# A helical minibinder against a bacterial Knr4/Smi1-like protein

The surface that this binder covers is a patchwork of loops, helices and a few strand residues, where aspartates and glutamates lie among nonpolar side chains. It belongs to a bacterial Knr4/Smi1-like domain-containing protein. All structures and outcomes here are computed predictions, untested by experiment.

Target sequence: MSLVENLKEHSEELGNGVEKKRVSDLEARLTISIPKDFTEYLFELNYAEVFGDPIYGIHPDDEVLDLYSQNKNMEHFRYGFLEVFANDIDGVIYIRPDTGAVYNANFGRPIANSFTEFVEMLLSEGS

Starting binder, 87 residues: QEFLNLPEEIQEALRKIYKSIYWMLNYLDRQIQGLKNDPDPYGPETQAEIREAQAEEAAIEAAMAGNDGYNTYLEERRQGPYSRRRR

Structure prediction before any mutation:
């Protein structure tokens, strides 16, 4: 099941997505290529939750939800990790843009091969 | 009165507000740590940004101090995804 399909099925609240230009503008500002599954999430939804905790998106008026605000000038981003999510059990969650692999604060050990897989793991643990 | 005695619809709306406050405080804390790790952390602009973020954090913490509903929400978060992630 795709990331968007999983989120539509399980998230209590969903966004309406953003135009592809806004995603490419974000990629240019951060000087990265965002993995395809996550860009699809941005295009289709731009807001969703996993068990009530929000996944970041393009939200220029809400720094807490905004990918740019959560990553610009941050040490993890200078080391090549894009922060996209957090919850109390798993902590802060990052994607390495060049591989799509997912990490927690232990940057030496991926915890999933993609954000899609990570969300599936979370949903399977809570269902 | 106590948060749990409020109508369920009101509790739900307040939990959404408390969730936003919780993540704002986490954001401010991470922003402060990021600024302290700046290549020029002692510069006047960087120090002013740190003080501004700290003041905002303190103001929010003061506003939430003793708030029964926010404390209930925090307790619910400590029980966390385990309660929401049924085995």
């Amino acid at each position: 099941m795709s990331l968007v399909e999983n989120l539509k099925e399980h998230s209590e609240e969903l966004g309406n997505g953003v135009e592809k230009k806004r995603v490419s503008d974000l990629e240019a500002r951060l000087t990265i290529s965002i993995p395809k599954d996550f860009t699809e999430y941005l295009f289709e939804l731009n807001y969703a939750e996993v068990f009530g905790d929000p996944i970041y998106g393009i939200h220029p008026d809400d720094e807490v939800l905004d990918l740019y605000s959560q990553n610009k000038n941050m040490e993890h981003f200078r080391y090549g990790f894009l922060e996209v999510f957090a919850n109390d059990i798993d902590g802060v969650i990052y994607i390495r843009p060049d591989t799509g692999a997912v990490y927690n604060a232990n940057f030496g050990r991926p915890i999933a091969n993609s954000f899609t897989e990570f969300v599936e793991m979370l949903l399977s643990e809570g269902s | 009165q106590e948060f749990l005695n409020l109508p369920e619809e009101i509790q739900e709306a307040l939990r959404k507000i408390y969730k936003s406050i919780y993540w704002m405080l986490n954001y401010l804390d991470r922003q402060i740590q990021g600024l302290k790790n700046d290549p020029d952390p002692y510069g006047p602009e960087t120090q002013a940004e740190i003080r501004e973020a700290q003041a905002e954090e303190a103001a929010i913490e003061a506003a939430m101090a003793g708030n029964d509903g926010y404390n209930t929400y925090l307790e619910e978060r400590r029980q966390g995804p385990y309660s929401r992630r049924r085995r």

The binder meets the target mainly through helix 1, with further contacts from helices 3 and 4. Each step makes one swap in the binder and compares the result with the reference, meaning the best design so far.

## The middle of helix 1

The first swap, Met24Arg, is computed to be favorable. Methionine rests against target Val64, whereas arginine forms a salt bridge with the neighboring Glu63. Binder Tyr27 also gains a hydrogen bond to that glutamate, binder Trp23 moves from target Ala86 and Asn87 to Leu65, and binder Arg30 loses its hydrogen bond to target Gln70. The new charge pair probably helps, though the rearrangement may contribute. This variant becomes the reference.

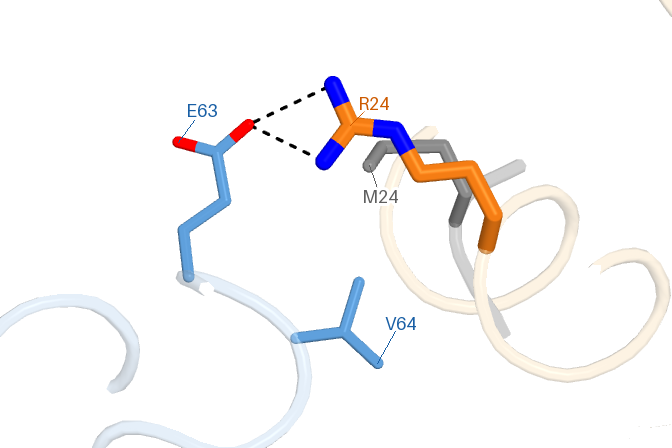
Met24Arg beside target Glu63 and Val64, with the old side chain in gray, the new one in orange and target residues in blue. Each close-up shows one of several predicted models, with close polar atoms joined by dashes; the text goes by what most predictions agree on, which may be fewer bonds.

## Helix 4 and the early turns of helix 1

Ser83Asn is computed to be neutral, so the reference stays. In helix 4, serine only grazes target Ile89, and the larger asparagine settles against it. A polar amide presumably gains little from meeting a hydrocarbon side chain.

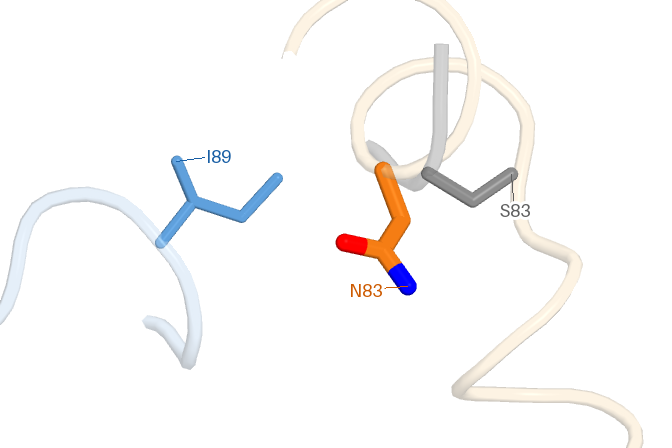
Ser83Asn with target Ile89.

With Pro81Met, the design is expected to be a weaker binder. Proline, also in helix 4, lies against target Phe51, while methionine finds no lasting partner. The binder shifts, and helix 1 trades several contacts, losing the hydrogen bond from Tyr27 to target Glu63 among them. Proline's rigid ring may hold a local shape that a flexible chain cannot, and it is kept.

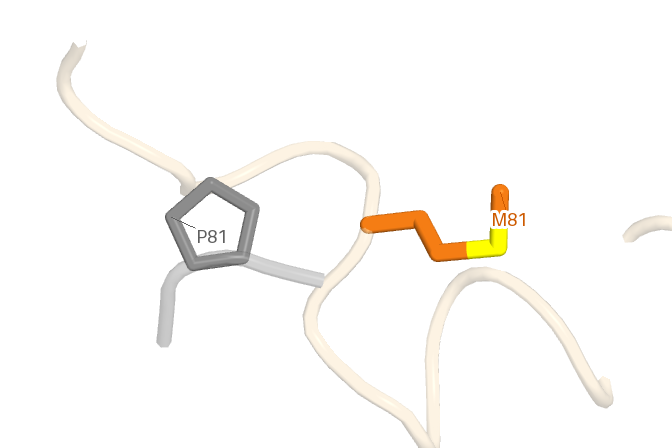
Pro81Met, with no target residue near enough to draw.

The next step, Lys16Ser in helix 1, is computed to be unfavorable and is set aside. Lysine lies along target Glu13 and forms a salt bridge with it. Serine, short and uncharged, keeps no regular contact, and the binder shifts. Losing this tether is a plausible cause.

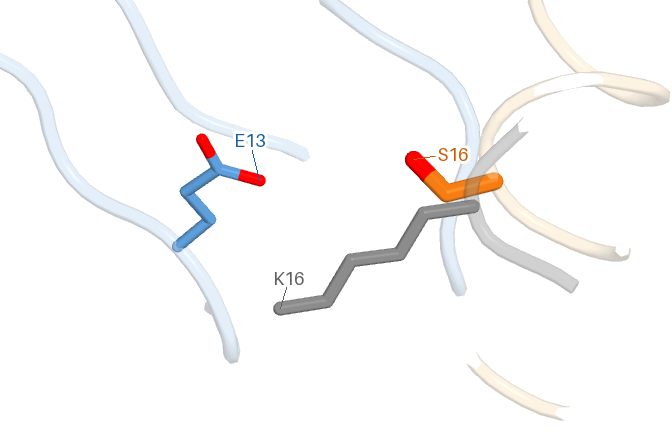
Lys16Ser with target Glu13.

## Helix 3 and the central face of helix 1

Arg77Ser is expected to give a much weaker binder. From helix 3, arginine forms salt bridges with two target loop residues, Asp53 and Asp88, a task that suits its broad, positive guanidinium group. Serine scarcely reaches Asp88, and the binder adopts a different placement, suggesting that the arginine anchors it. Arg77 stays.

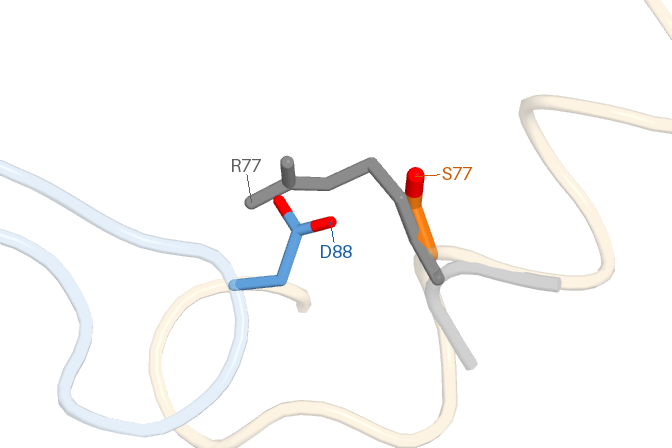
Arg77Ser with target Asp88.

Back on helix 1, Tyr27Asp is computed to be strongly unfavorable and is dropped. Tyrosine spreads against target Glu63, Val64 and Gln70 and hydrogen-bonds to Glu63. With aspartate, the binder cannot be placed reliably, so there are no new contacts to interpret. The likely costs are the missing ring and a negative charge next to a target glutamate.

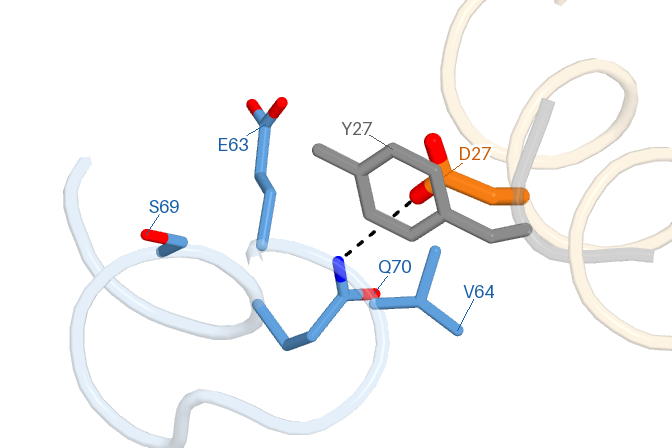
Tyr27Asp among target Glu63, Val64, Ser69 and Gln70.

A far weaker binder is expected from Arg30Tyr, so arginine remains. It forms a salt bridge with target Glu83 and a hydrogen bond with target Tyr56. Tyrosine instead touches target Phe81, Arg96, Tyr103 and Phe107, hydrogen-bonding to Arg96. These contacts belong to a different binding arrangement and apparently do not make up for the one abandoned.

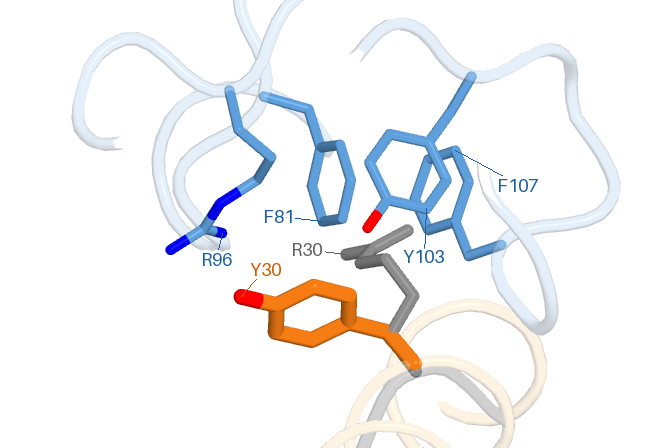
Arg30Tyr with target Phe81, Arg96, Tyr103 and Phe107.

Trp23Val is computed to be unfavorable and is not carried forward. The broad indole covers target Asp53, Pro54 and Leu65, of which valine reaches only Pro54. Other contacts adjust, with binder Lys19 replacing Lys16 as the partner of target Glu13. Both tryptophan and valine are hydrophobic, so size and shape seem to matter here.

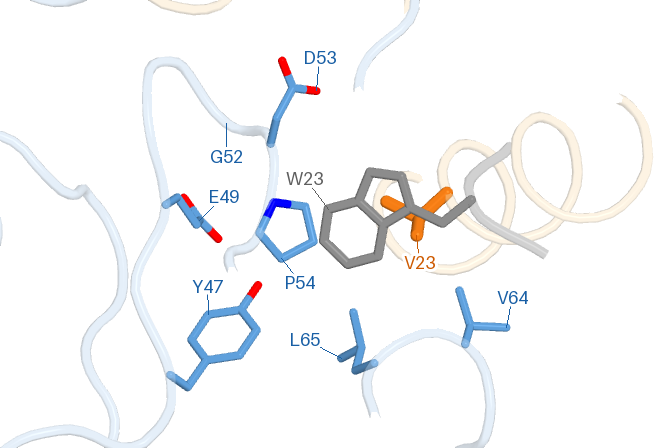
Trp23Val amid target residues including Asp53, Pro54 and Leu65.

## Helix 2

Glu57His is expected to make a stronger binder, and it joins Arg24 in the reference. Neither glutamate nor histidine keeps a contact with the target, so the contacts do not explain the gain. Removing a negative charge might suit an acidic partner, or the swap might affect the binder's own fold, but both ideas are conjecture.

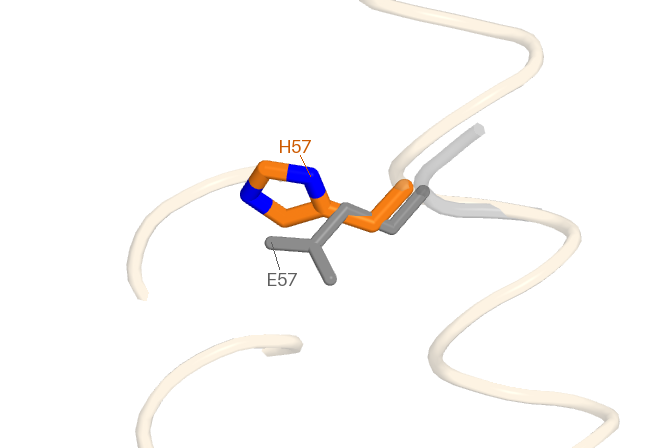
Glu57His, with no target residue within drawing range.

## Along the length of helix 1

Arg30Leu is computed to be highly unfavorable, and the reference stands. Leucine suits a helix but cannot replace the salt bridge to target Glu83, and no trustworthy arrangement of the complex emerges. With both an aromatic and an aliphatic replacement faring badly, this position appears to need arginine's charge and reach.

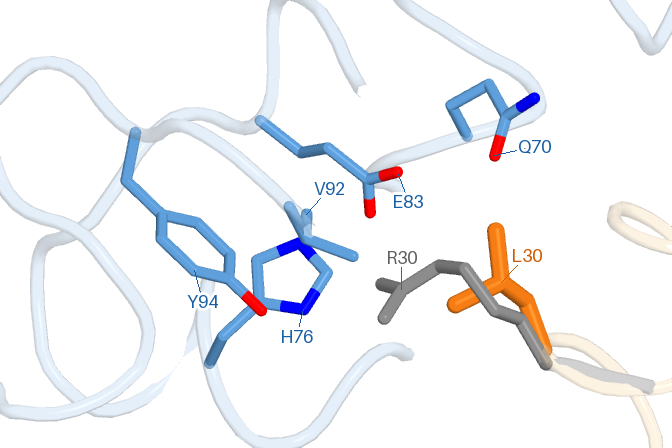
Arg30Leu with target Gln70, His76, Glu83, Val92 and Tyr94.

Asn37Lys leaves predicted binding about the same and is not adopted. Asparagine only brushes target Glu75, while lysine makes a salt bridge with it; meanwhile binder Arg24 loses touch with target Val64. Charged groups give up some contact with water when they pair, which may be why an added bridge brings no clear benefit.

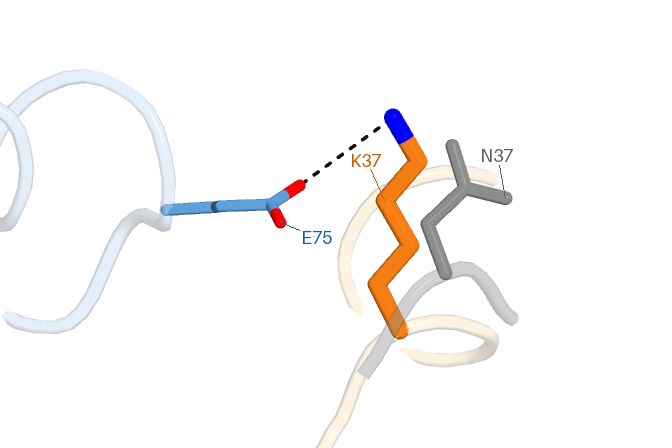
Asn37Lys with target Glu75.

The following step, Ser20Arg, is computed to be favorable. Serine has no consistent partner, but arginine is long enough to form a salt bridge with target Asp62. Binder Trp23 adds a contact with target Glu49, and binder Arg77 gains a hydrogen bond to the backbone of target Gly52, although binder Arg24 leaves target Val64. The gain may reflect both the bridge and this adjusted fit. The reference now carries Arg20, Arg24 and His57.

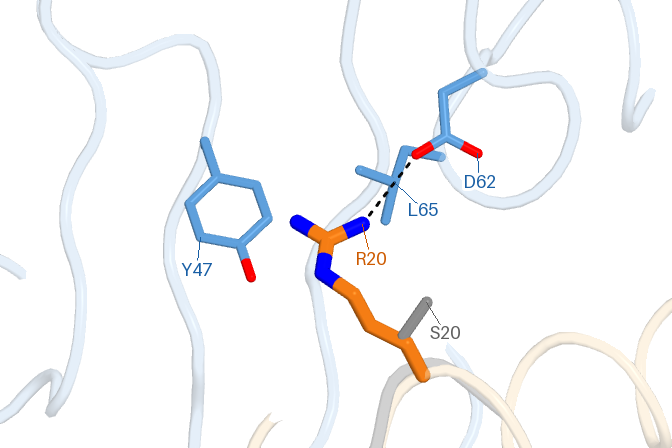
Ser20Arg with target Tyr47, Asp62 and Leu65.

## The edges of the interface

Arg86Ser, near the end of helix 4, is computed to make little difference. Neither side chain engages the target steadily, which fits an indifferent position. The reference keeps arginine.

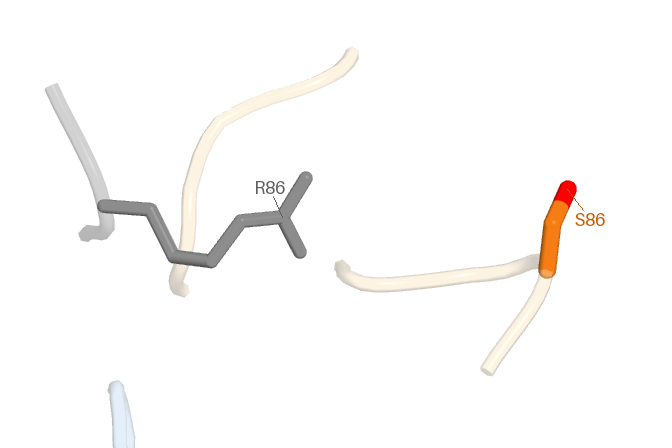
Arg86Ser, with no target residue close enough to show.

With Gly34Leu in helix 1, binding is expected to be about as strong as before. Leucine rests on target Met74, which glycine hardly meets. Elsewhere binder Lys16 touches target Glu13, but binder Glu12 comes close to the like-charged target Glu12, and binder Arg20 loses its bridge to target Asp62. Gains and losses may cancel, and glycine stays.

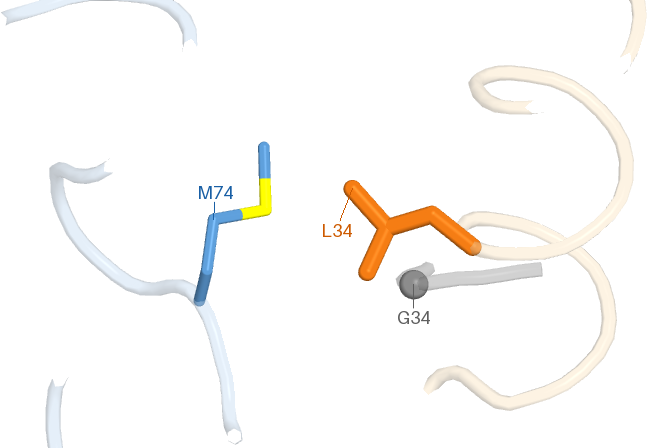
Gly34Leu with target Met74.

The charge reversal Arg85Glu is computed to be roughly neutral and is not kept. This helix 4 arginine forms salt bridges with target Asp90 and Glu125, hydrogen-bonds to the backbone of Leu122, and lies against Glu125 and Gly126. Glutamate holds none of these. The contacts would suggest a loss and do not account for the outcome.

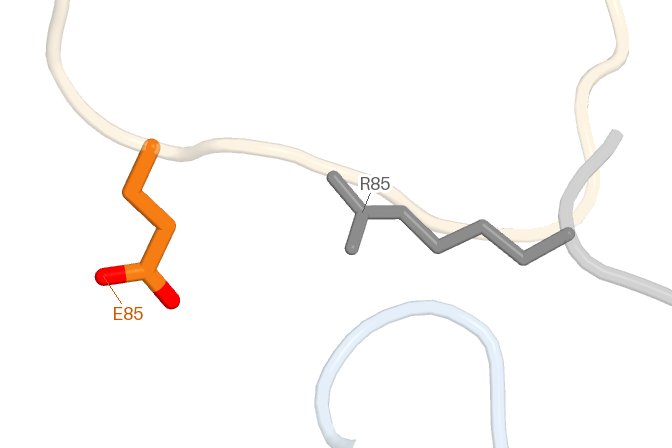
Arg85Glu, with no target residue near enough to appear.

At the same position, Arg85Ile is likewise expected to bind about as well as the reference, which is unchanged. Isoleucine gives up the arginine's network and leans on target Phe51. Since positive, negative and nonpolar side chains fare alike, that network probably contributes little overall.

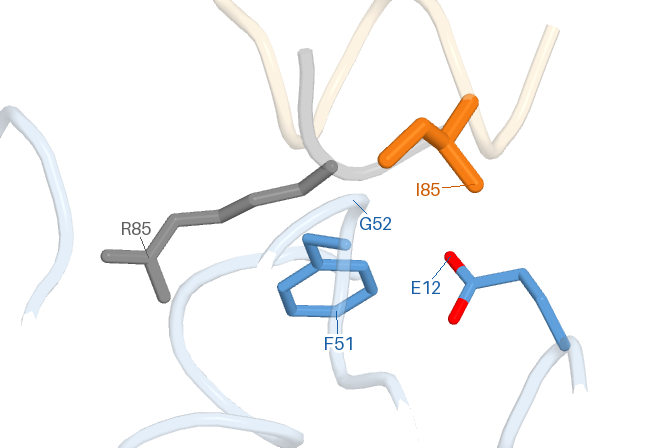
Arg85Ile with target Glu12, Phe51 and Gly52.

## Charge pairs on helices 3 and 1

Arg77Glu is expected to yield a far weaker binder and is discarded. Arginine ties together target Asp53, Asp88 and the Gly52 backbone. Glutamate would bring a negative charge between the aspartates, and the binder has no dependable placement. Uncharged serine also fares very poorly, so losing arginine seems damaging even without added repulsion.

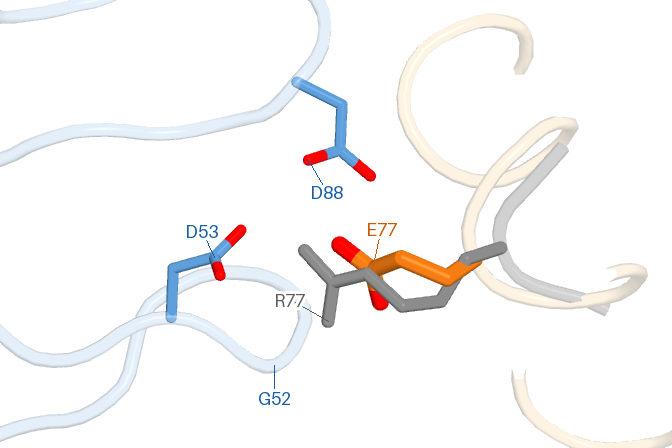
Arg77Glu with target Gly52, Asp53 and Asp88.

For Arg24Lys, the computed effect is neutral, and arginine is retained. Lysine preserves the salt bridge to target Glu63 and also touches Val64, while binder Arg85 loses its contacts with target Glu125. Either long, positive side chain appears to serve at position 24.

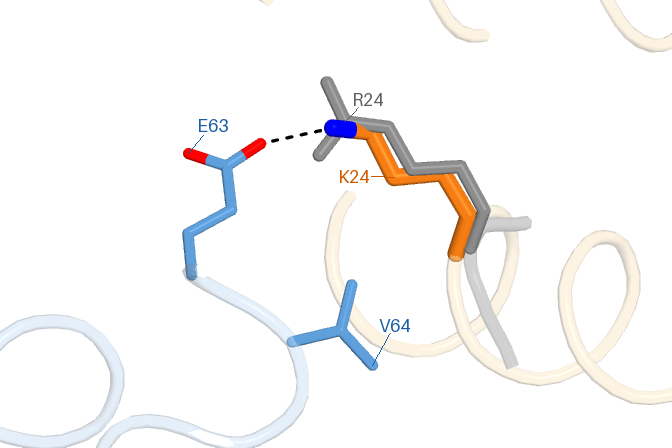
Arg24Lys with target Glu63 and Val64.

## The interface as a whole

The best design carries Ser20Arg, Met24Arg and Glu57His. Its interface is predicted with confidence, and it is expected to be a much stronger binder than the starting design.

Final sequence: QEFLNLPEEIQEALRKIYKRIYWRLNYLDRQIQGLKNDPDPYGPETQAEIREAQAEHAAIEAAMAGNDGYNTYLEERRQGPYSRRRR

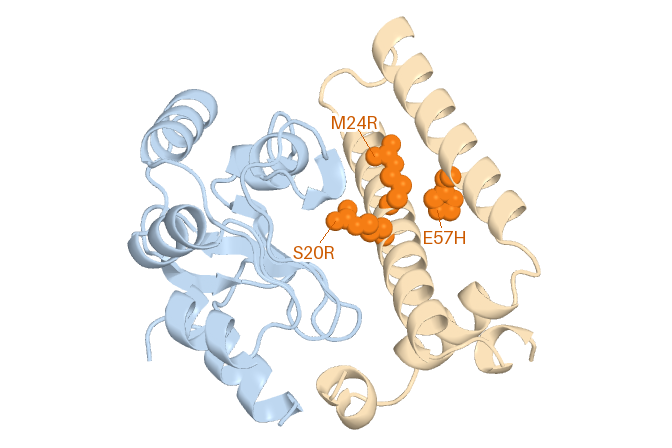
The whole final complex, with the target in pale blue, the binder in pale orange and side chains that differ from the start as orange spheres.

The predictions favor long, positive side chains placed at particular acidic residues of the target. Binder Arg77, facing target Asp53 and Asp88, and binder Arg30, facing target Glu83, tolerate none of the replacements tried. Arginine or lysine at position 24 suits target Glu63, arginine at 20 reaches target Asp62, and lysine is preferred to serine at 16. Among these charges, the binder's large aromatic residues Trp23 and Tyr27 supply broad packing. Proline is favored over methionine at 81, and histidine over glutamate at 57, the latter without an evident contact.

The swaps to avoid, by these predictions, are those that remove the positive charge at binder positions 16, 30 or 77, shrink the aromatic side chains, or put an acid at 27 or 77. Positions 34, 37, 83, 85 and 86 accept the swaps tried with little effect, so an extra contact at these edges is not in itself a reason to expect stronger binding.